Mutations in a minibinder against an Ostreidae gamma-glutamylcyclotransferase family protein

The target, a gamma-glutamylcyclotransferase family protein from Ostreidae (possibly a single domain of it), had this sequence: MYRIFVYGTLKNGQPNPFRLMDPGTGTTLFIGVGQTVEKYPLVIERSWNMPCLLHVPGTGWHVKGKIYDVDDEKMKFLDYFEDHPEMYTRTVISAEYTNSKDTQCSDSDSQSNAPKSKENKPNTRSECWCYFYNDRESVRDLPHIDVYDSKGDHGLEYDASIDAEFDEDKKS

The starting design, a 77-residue minibinder, had this sequence: GSSDFRVYRNDDGNVVIVDPKGRRVTLPREDALYLPAPVYAMIVRAAFRGLGTEPDEDLLRRLMRKARRVVRAREAQ

Modelled complex:
Amino acid sequence: MYRIFVYGTLKNGQPNPFRLMDPGTGTTLFIGVGQTVEKYPLVIERSWNMPCLLHVPGTGWHVKGKIYDVDDEKMKFLDYFEDHPEMYTRTVISAEYTNSKDTQCSDSDSQSNAPKSKENKPNTRSECWCYFYNDRESVRDLPHIDVYDSKGDHGLEYDASIDAEFDEDKKS
Amino acid sequence: GSSDFRVYRNDDGNVVIVDPKGRRVTLPREDALYLPAPVYAMIVRAAFRGLGTEPDEDLLRRLMRKARRVVRAREAQ
């Protein structure tokens, strides 16, 4: 199993979450919600409205995201999905996650064994694979953000092809 | 119009893109289903550049939308 940190369109609530969770491309296990230990620039590229994380440690913000464990098959799929190493390069980073009792412990089936008498649940640190955008020069001057949200004033539609009408032009 | 590209799904379920001169590229259906927009656009551009056509960015976006719709249209009842 490989541990990965996801900050972009693969997160829940965006057009591609089924690609990460699809059992047809391998096994994925949700670990938690967290952030990067180092600061990194995260920007939204304007031509395609896509999130770009830049490997410039110490600049930007502690980027918020989700942590997953994936098998070898899923990792090969993610390399394909990210066009690694041409468009994105994966690198090991340090991430920390909070024990999110609501989201993680309520993964509806596996809780209820332990009473709620836990002590504390400080952030746990893990090394994670993370995909960084290669073409830093093309996005150099864009504003840095700490969390990607595909809706909002700063972002445009990432994928707007869903609601377009199917009628082909019939020139007769 | 006459300058439009055509996009359809062949019998194997793969995407065929035909330029105005009748030249064609066939791409796997999974590329349209799973690749992010910028990656798919780069693959389509490279394929037509090898044939002597270089679609601009607006055309690439349109071709992508058509390709995705063609492979996803099975959800229509």
């Amino acid at each position: 199993m490989y541990r990965i940190f996801v900050y972009g369109t693969l997160k829940n609530g965006q057009p591609n979450p089924f690609r990460l969770m699809d059992p047809g491309t391998g096994t994925t296990l949700f670990i938690g919600v967290g952030q990067t230990v180092e600061k990194y620039p995260l920007v939204i590229e304007r031509s395609w409205n896509m999130p770009c994380l830049l490997h410039v440690p110490g600049t930007g913000w502690h980027v918020k995201g989700k942590i997953y464990d994936v098998d070898d098959e899923k990792m090969k799929f993610l390399d394909y999905f990210e066009d690694h190493p041409e468009m994105y390069t994966r690198t090991v980073i340090s991430a920390e996650y909070t024990n999110s009792k609501d989201t993680q412990c309520s993964d509806s089936d596996s809780q209820s064994n332990a009473p709620k008498s836990k002590e504390n649940k400080p952030n746990t640190r893990s090394e994670c694979w993370c995909y960084f955008y290669n073409d830093r020069e093309s996005v150099r001057d864009l504003p840095h953000i700490d969390v990607y949200d595909s809706k909002g004033d700063h972002g445009l539609e990432y994928d707007a092809s869903i609601d377009a009408e199917f009628d082909e032009d019939k020139k007769s | 119009g006459s300058s439009d590209f055509r996009v359809y799904r062949n019998d194997d379920g793969n995407v065929v893109i035909v330029d105005p001169k009748g030249r064609r590229v066939t791409l796997p259906r999974e590329d349209a289903l799973y690749l992010p927009a910028p990656v798919y656009a780069m693959i389509v551009r490279a394929a037509f550049r090898g044939l002597g056509t270089e679609p601009d960015e607006d055309l690439l976006r349109r071709l992508m939308r058509k390709a995705r719709r063609v492979v996803r249209a099975r959800e229509a009842q």

The site combined aromatic and nonpolar target residues (W48, M50, Y80, F81, M87, F166) with acidic ones (D83, D159). The binder's first helix and the following loop met target Y80 and F81, its second helix lay across W48, M50, D83 and M87, and its third reached S47, W48, D159 and F166. All structures and effects described here were predicted by a model and remain unverified by experiment.

Each design mutated the binder and was compared with the reference, the best design up to that point.

Design 1 changed A to R at position 46 and R to E at position 62, and was a far better predicted binder than the starting design. In the second helix, A46 had made no lasting contact, whereas R46 formed a salt bridge with target D83 and lay against E86. Position 62 stayed off the target before and after. A long, positive side chain reaching an acidic patch was the likelier cause, although the mutations were not tested separately. This design became the reference.

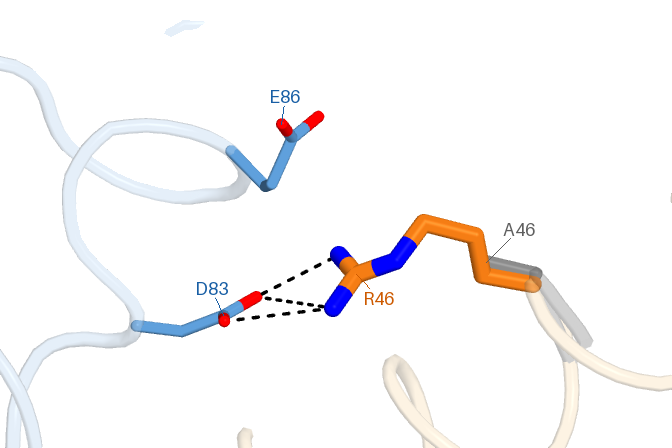
A to R at position 46 near target D83 and E86, with the old binder overlaid on the new pose (old side chain gray, new one orange, target residues blue). Throughout, dashed lines are the polar contacts of just the one model drawn; the description keeps to bonds found in a majority of the models.

Design 2 combined D to N at position 31 with R to M at position 61, and predicted affinity decreased. N31, in the first helix, kept the hydrogen bonds that D31 made to target Y80. In the third helix, R61 had rested on target W48, donated a hydrogen bond to the S47 backbone and paired with D159. M61 preserved only the W48 contact, which binder M64 lost. The missing polar contacts probably accounted for the decline.

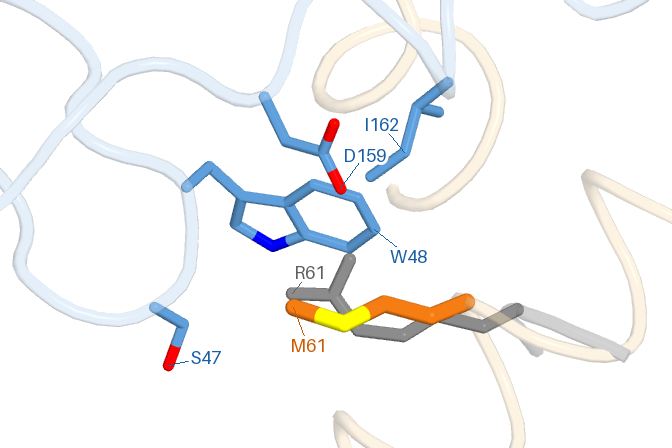
R to M at position 61, with target S47, W48, D159 and I162.

Design 3, with D to E at position 31 and R to Y at position 46, scored far below the reference. The model could not place this binder reliably, so no new contacts could be read. The mutations altered both the hydrogen-bonding partner of target Y80 and the charge partner of target D83, and either could have mattered.

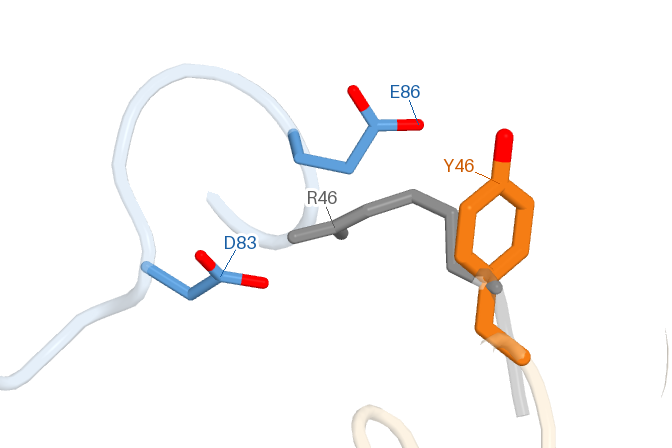
R to Y at position 46, with target D83 and E86.

In design 4, E to D at position 30 and R to E at position 61 were predicted to impair binding. D30 retained the backbone hydrogen bond to target Y80. E61 still touched target W48 but lost the links to S47 and D159, and the binder shifted on the site. A carboxylate cannot donate the hydrogen bond that arginine did, and it may also have been repelled by D159.

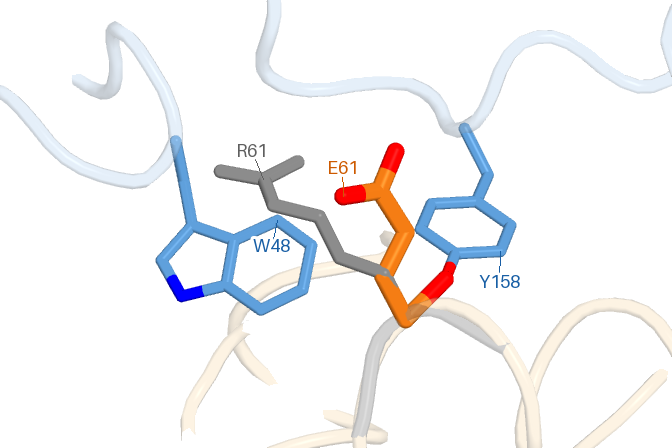
R to E at position 61 near target W48 and Y158, with the old binder overlaid on the new pose.

Design 5 introduced I to V at position 43 and R to E at position 72, leaving predicted affinity essentially unchanged. The shorter V43 only grazed target D83, which I43 had packed against, and E72 gave up the contact of R72 with target F166. Neither contact appeared to contribute much, and the reference was kept.

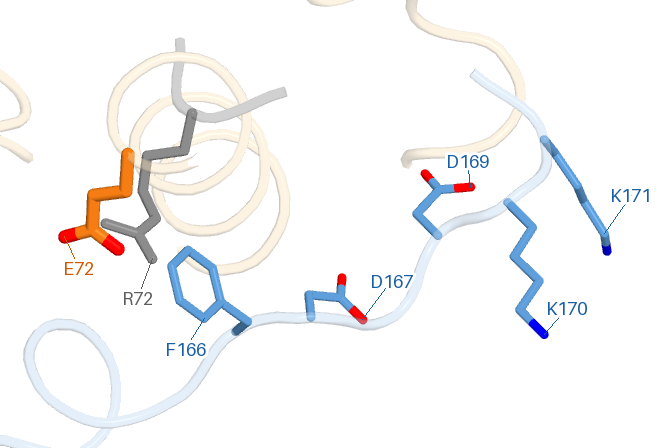
R to E at position 72, with target F166, D167, D169, K170 and K171.

Design 6 carried R to A at position 46 and R to K at position 72, and was strongly disfavored by the calculation. A46 could not reach target D83 or E86, the binder moved, and its A37 came away from target W48. K72 traded the contact with target F166 for a hydrogen bond to the E165 backbone and a salt bridge with D169. Since position 72 had tolerated a charge reversal in design 5, the loss of R46 was the more plausible cause.

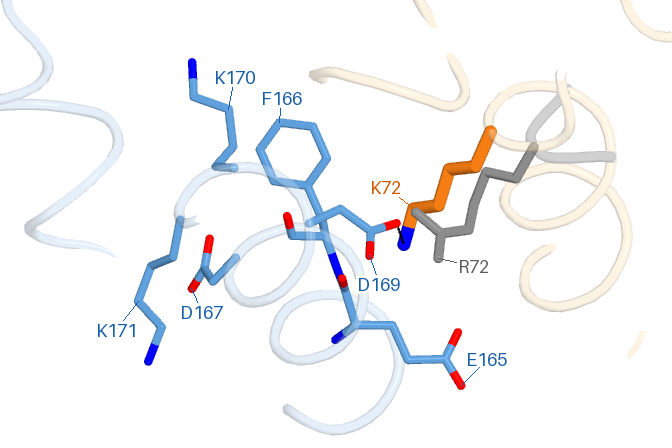
R to K at position 72, with target E165, F166, D169 and nearby residues.

Design 7 had a single mutation, E to V at position 57, which was predicted to improve binding. E57, in the third helix, had sat close to the like charge of target E45. V57 instead packed against target S47 and W48, so the gain likely came from replacing repulsion with nonpolar contact. This design became the reference.

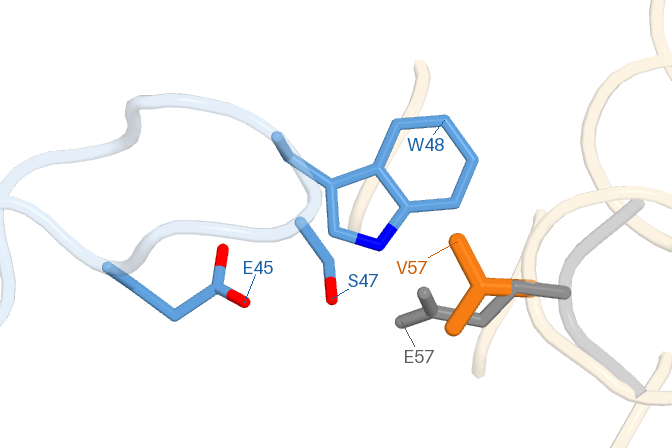
E to V at position 57, with target E45, S47 and W48.

With Y to M at position 34 and I to K at position 43, design 8 scored above the reference. M34, in the first helix, kept the backbone hydrogen bond to target R19 and added packing against F77, perhaps because a flexible side chain fitted there more easily than a ring. K43 only brushed target Y80 and D83, although its charge may have suited the acidic surroundings. Elsewhere, binder R68 lost a salt bridge with target D163. Neither mutation could be credited alone, and both were carried forward in the new reference.

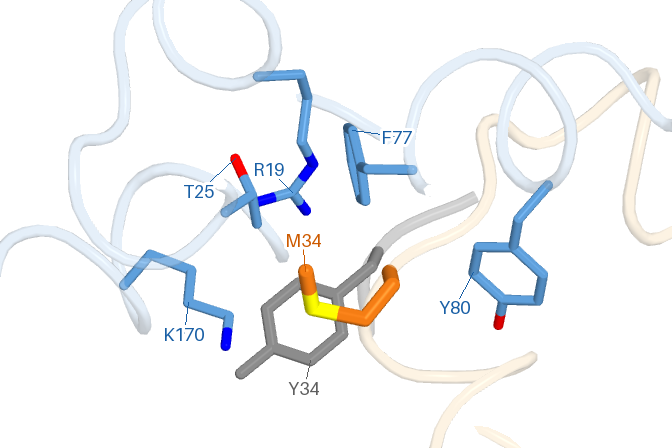
Y to M at position 34, with target R19, F77, Y80 and nearby residues.

Design 9 paired M to S at position 42 with R to K at position 61 and scored about level with the reference, which was retained. Although smaller, S42 still touched target M87. K61 reproduced the arginine's contacts with target S47, W48 and D159 and also reached I162, suggesting that another long, positive side chain could do the same job.

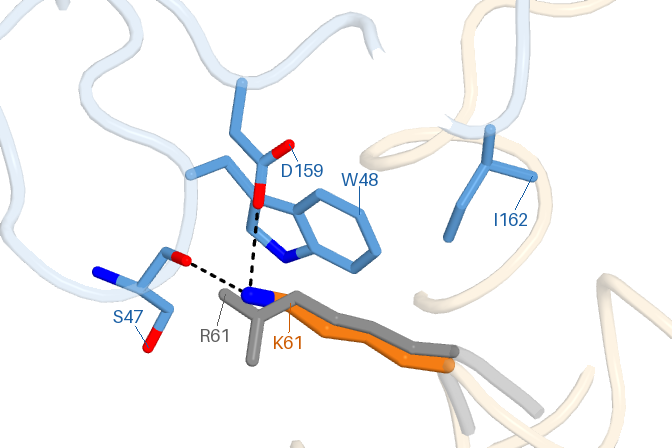
R to K at position 61, with target S47, W48, D159 and I162.

Design 10, with E to D at position 30 and R to Y at position 61, was a much poorer predicted binder. D30 lost the backbone hydrogen bond to target Y80. Y61 packed against target W48 and I162 but bonded to neither S47 nor D159, and binder M64 lost touch with I162. Aromatic packing apparently did not replace the polar contacts, though D30 may have shared the blame.

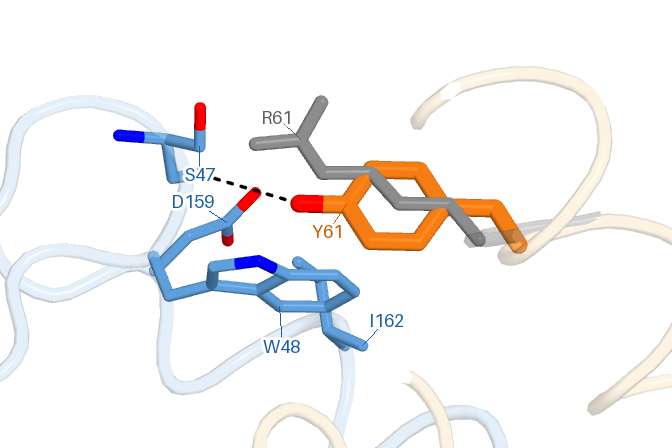
R to Y at position 61, with target S47, W48, D159 and I162.

Predicted affinity decreased in design 11, which changed M to W at position 34 and R to W at position 61. W34 retained the contacts with target R19 and F77 and added one with Y80. W61 lay against target W48 and D159, without the salt bridge or the S47 hydrogen bond. The polar losses at position 61 probably outweighed any benefit from the larger rings.

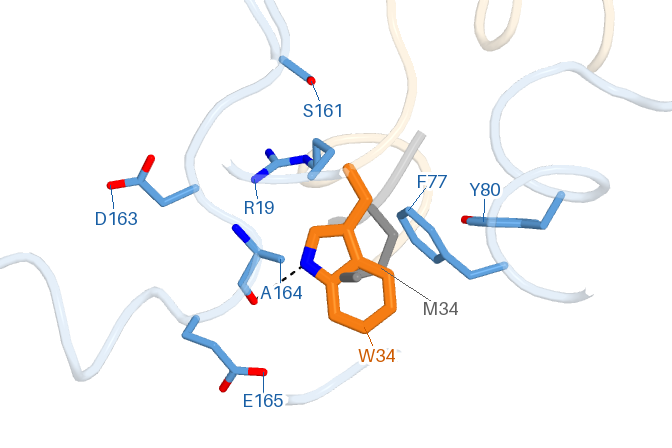
M to W at position 34, with target R19, F77, Y80 and nearby residues.

Design 12 changed A to V at position 37 and M to R at position 42, both in the second helix, and was disfavored by the calculation. V37 still packed against target W48 and I162, but the backbone hydrogen bond to D163 disappeared. R42 stayed on target M87 and gained a hydrogen bond to Y133. The branched valine may have held the backbone away from D163, but the two effects could not be separated.

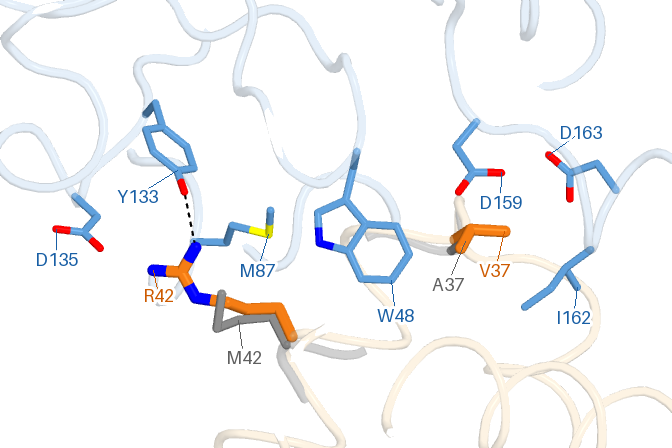
A to V at position 37 and M to R at position 42, with target W48, M87, Y133, I162 and D163.

Design 13 made R to K at position 61 alone, with no appreciable change in predicted affinity. K61 kept the hydrogen bond to the target S47 backbone and the W48 contact, but this time formed no salt bridge with D159. Binder M64 and R68 also lost packing, against target I162 and against E165 and F166, respectively. The S47 bond and the positive charge therefore seemed more important than a direct ion pair. The reference was unchanged.

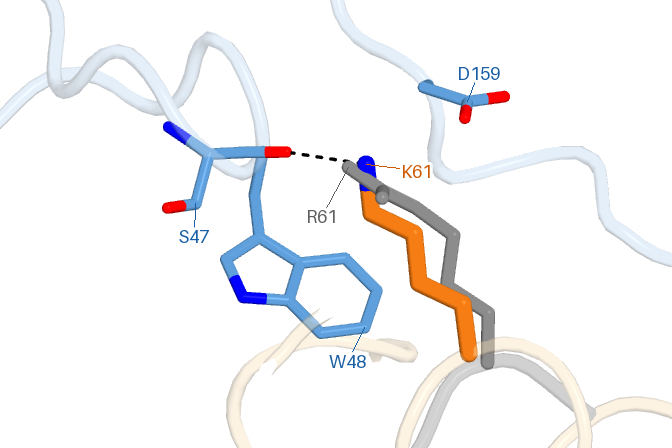
R to K at position 61, with target S47, W48 and D159.

Design 14, with R to Y at both positions 46 and 65, was a poorer predicted binder. Neither tyrosine held a contact with the target. The interactions of R46 with target D83 and E86 were lost, as was the packing of R65 against target I162, and binder V57 and M64 also lost some packing. The result fitted a need for positive charge at position 46, although position 65 may have contributed.

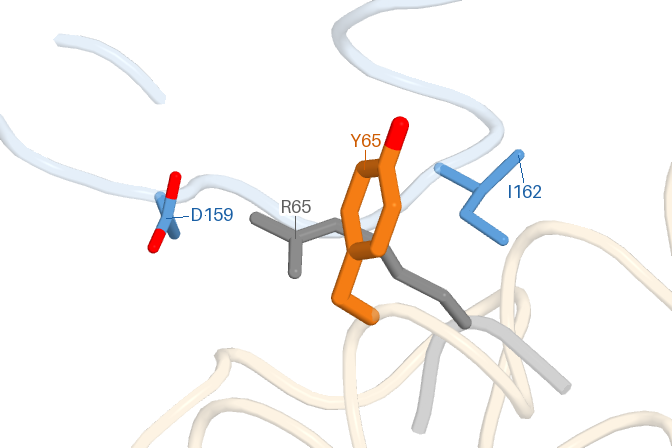
R to Y at position 65, with target D159 and I162.

In design 15, R to V at position 61 was predicted to impair binding. V61 touched target W48 but could not bond to S47 or D159, and binder R68 came off target E165 and F166. Because lysine had been tolerated with the same R68 losses, this single mutation pointed to the long, charged side chain at position 61 as what mattered.

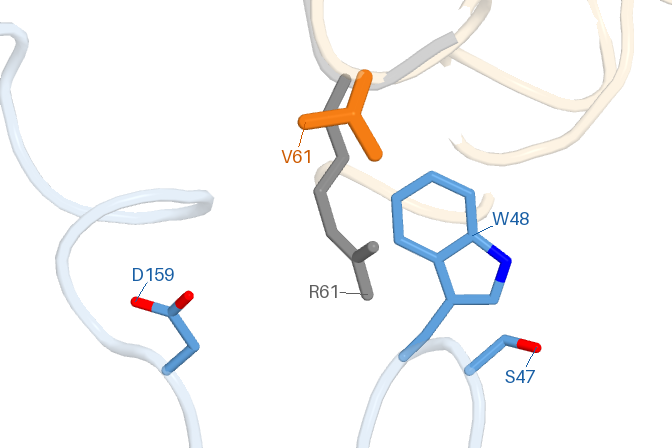
R to V at position 61, with target S47, W48 and D159.

Design 8 was the best overall, a far better predicted binder than the starting design, with a confidently modelled interface. It carried M34, K43, R46, V57 and E62, and its sequence was: GSSDFRVYRNDDGNVVIVDPKGRRVTLPREDALMLPAPVYAMKVRRAFRGLGTEPDVDLLRELMRKARRVVRAREAQ

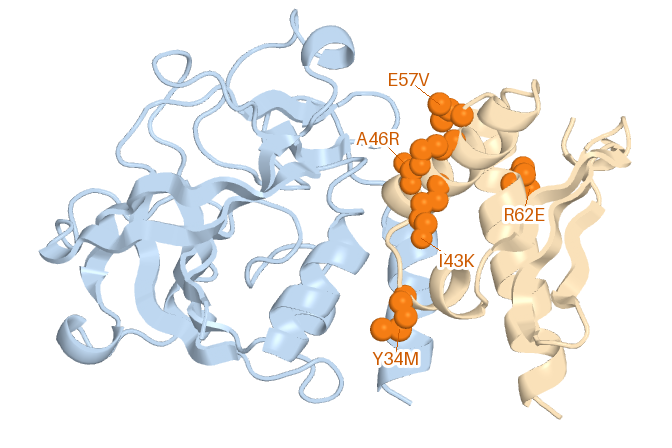
The whole final complex, with the target in pale blue, the binder in pale orange and the side chains that differ from the start as orange spheres.

The predictions favored a binder that covered the target's aromatic residues and offered positive side chains to nearby acidic ones. They supported arginine at binder position 46, facing target D83 and E86, and arginine or lysine at position 61, lying on target W48 and bonding to the S47 backbone near D159. At position 57, a small nonpolar side chain was preferred to an acid beside target E45. The best design also kept binder E30 and D31 bonded to target Y80, M34 against target F77, L35 and P36 on target F81, and the small A37 on target W48 and I162, although none of these was tested alone. Binder positions 42, 43 and 72 appeared more tolerant. The changes to avoid, according to the calculations, were alanine or tyrosine at position 46 and acidic, aliphatic or aromatic replacements at position 61, even those that still packed against target W48.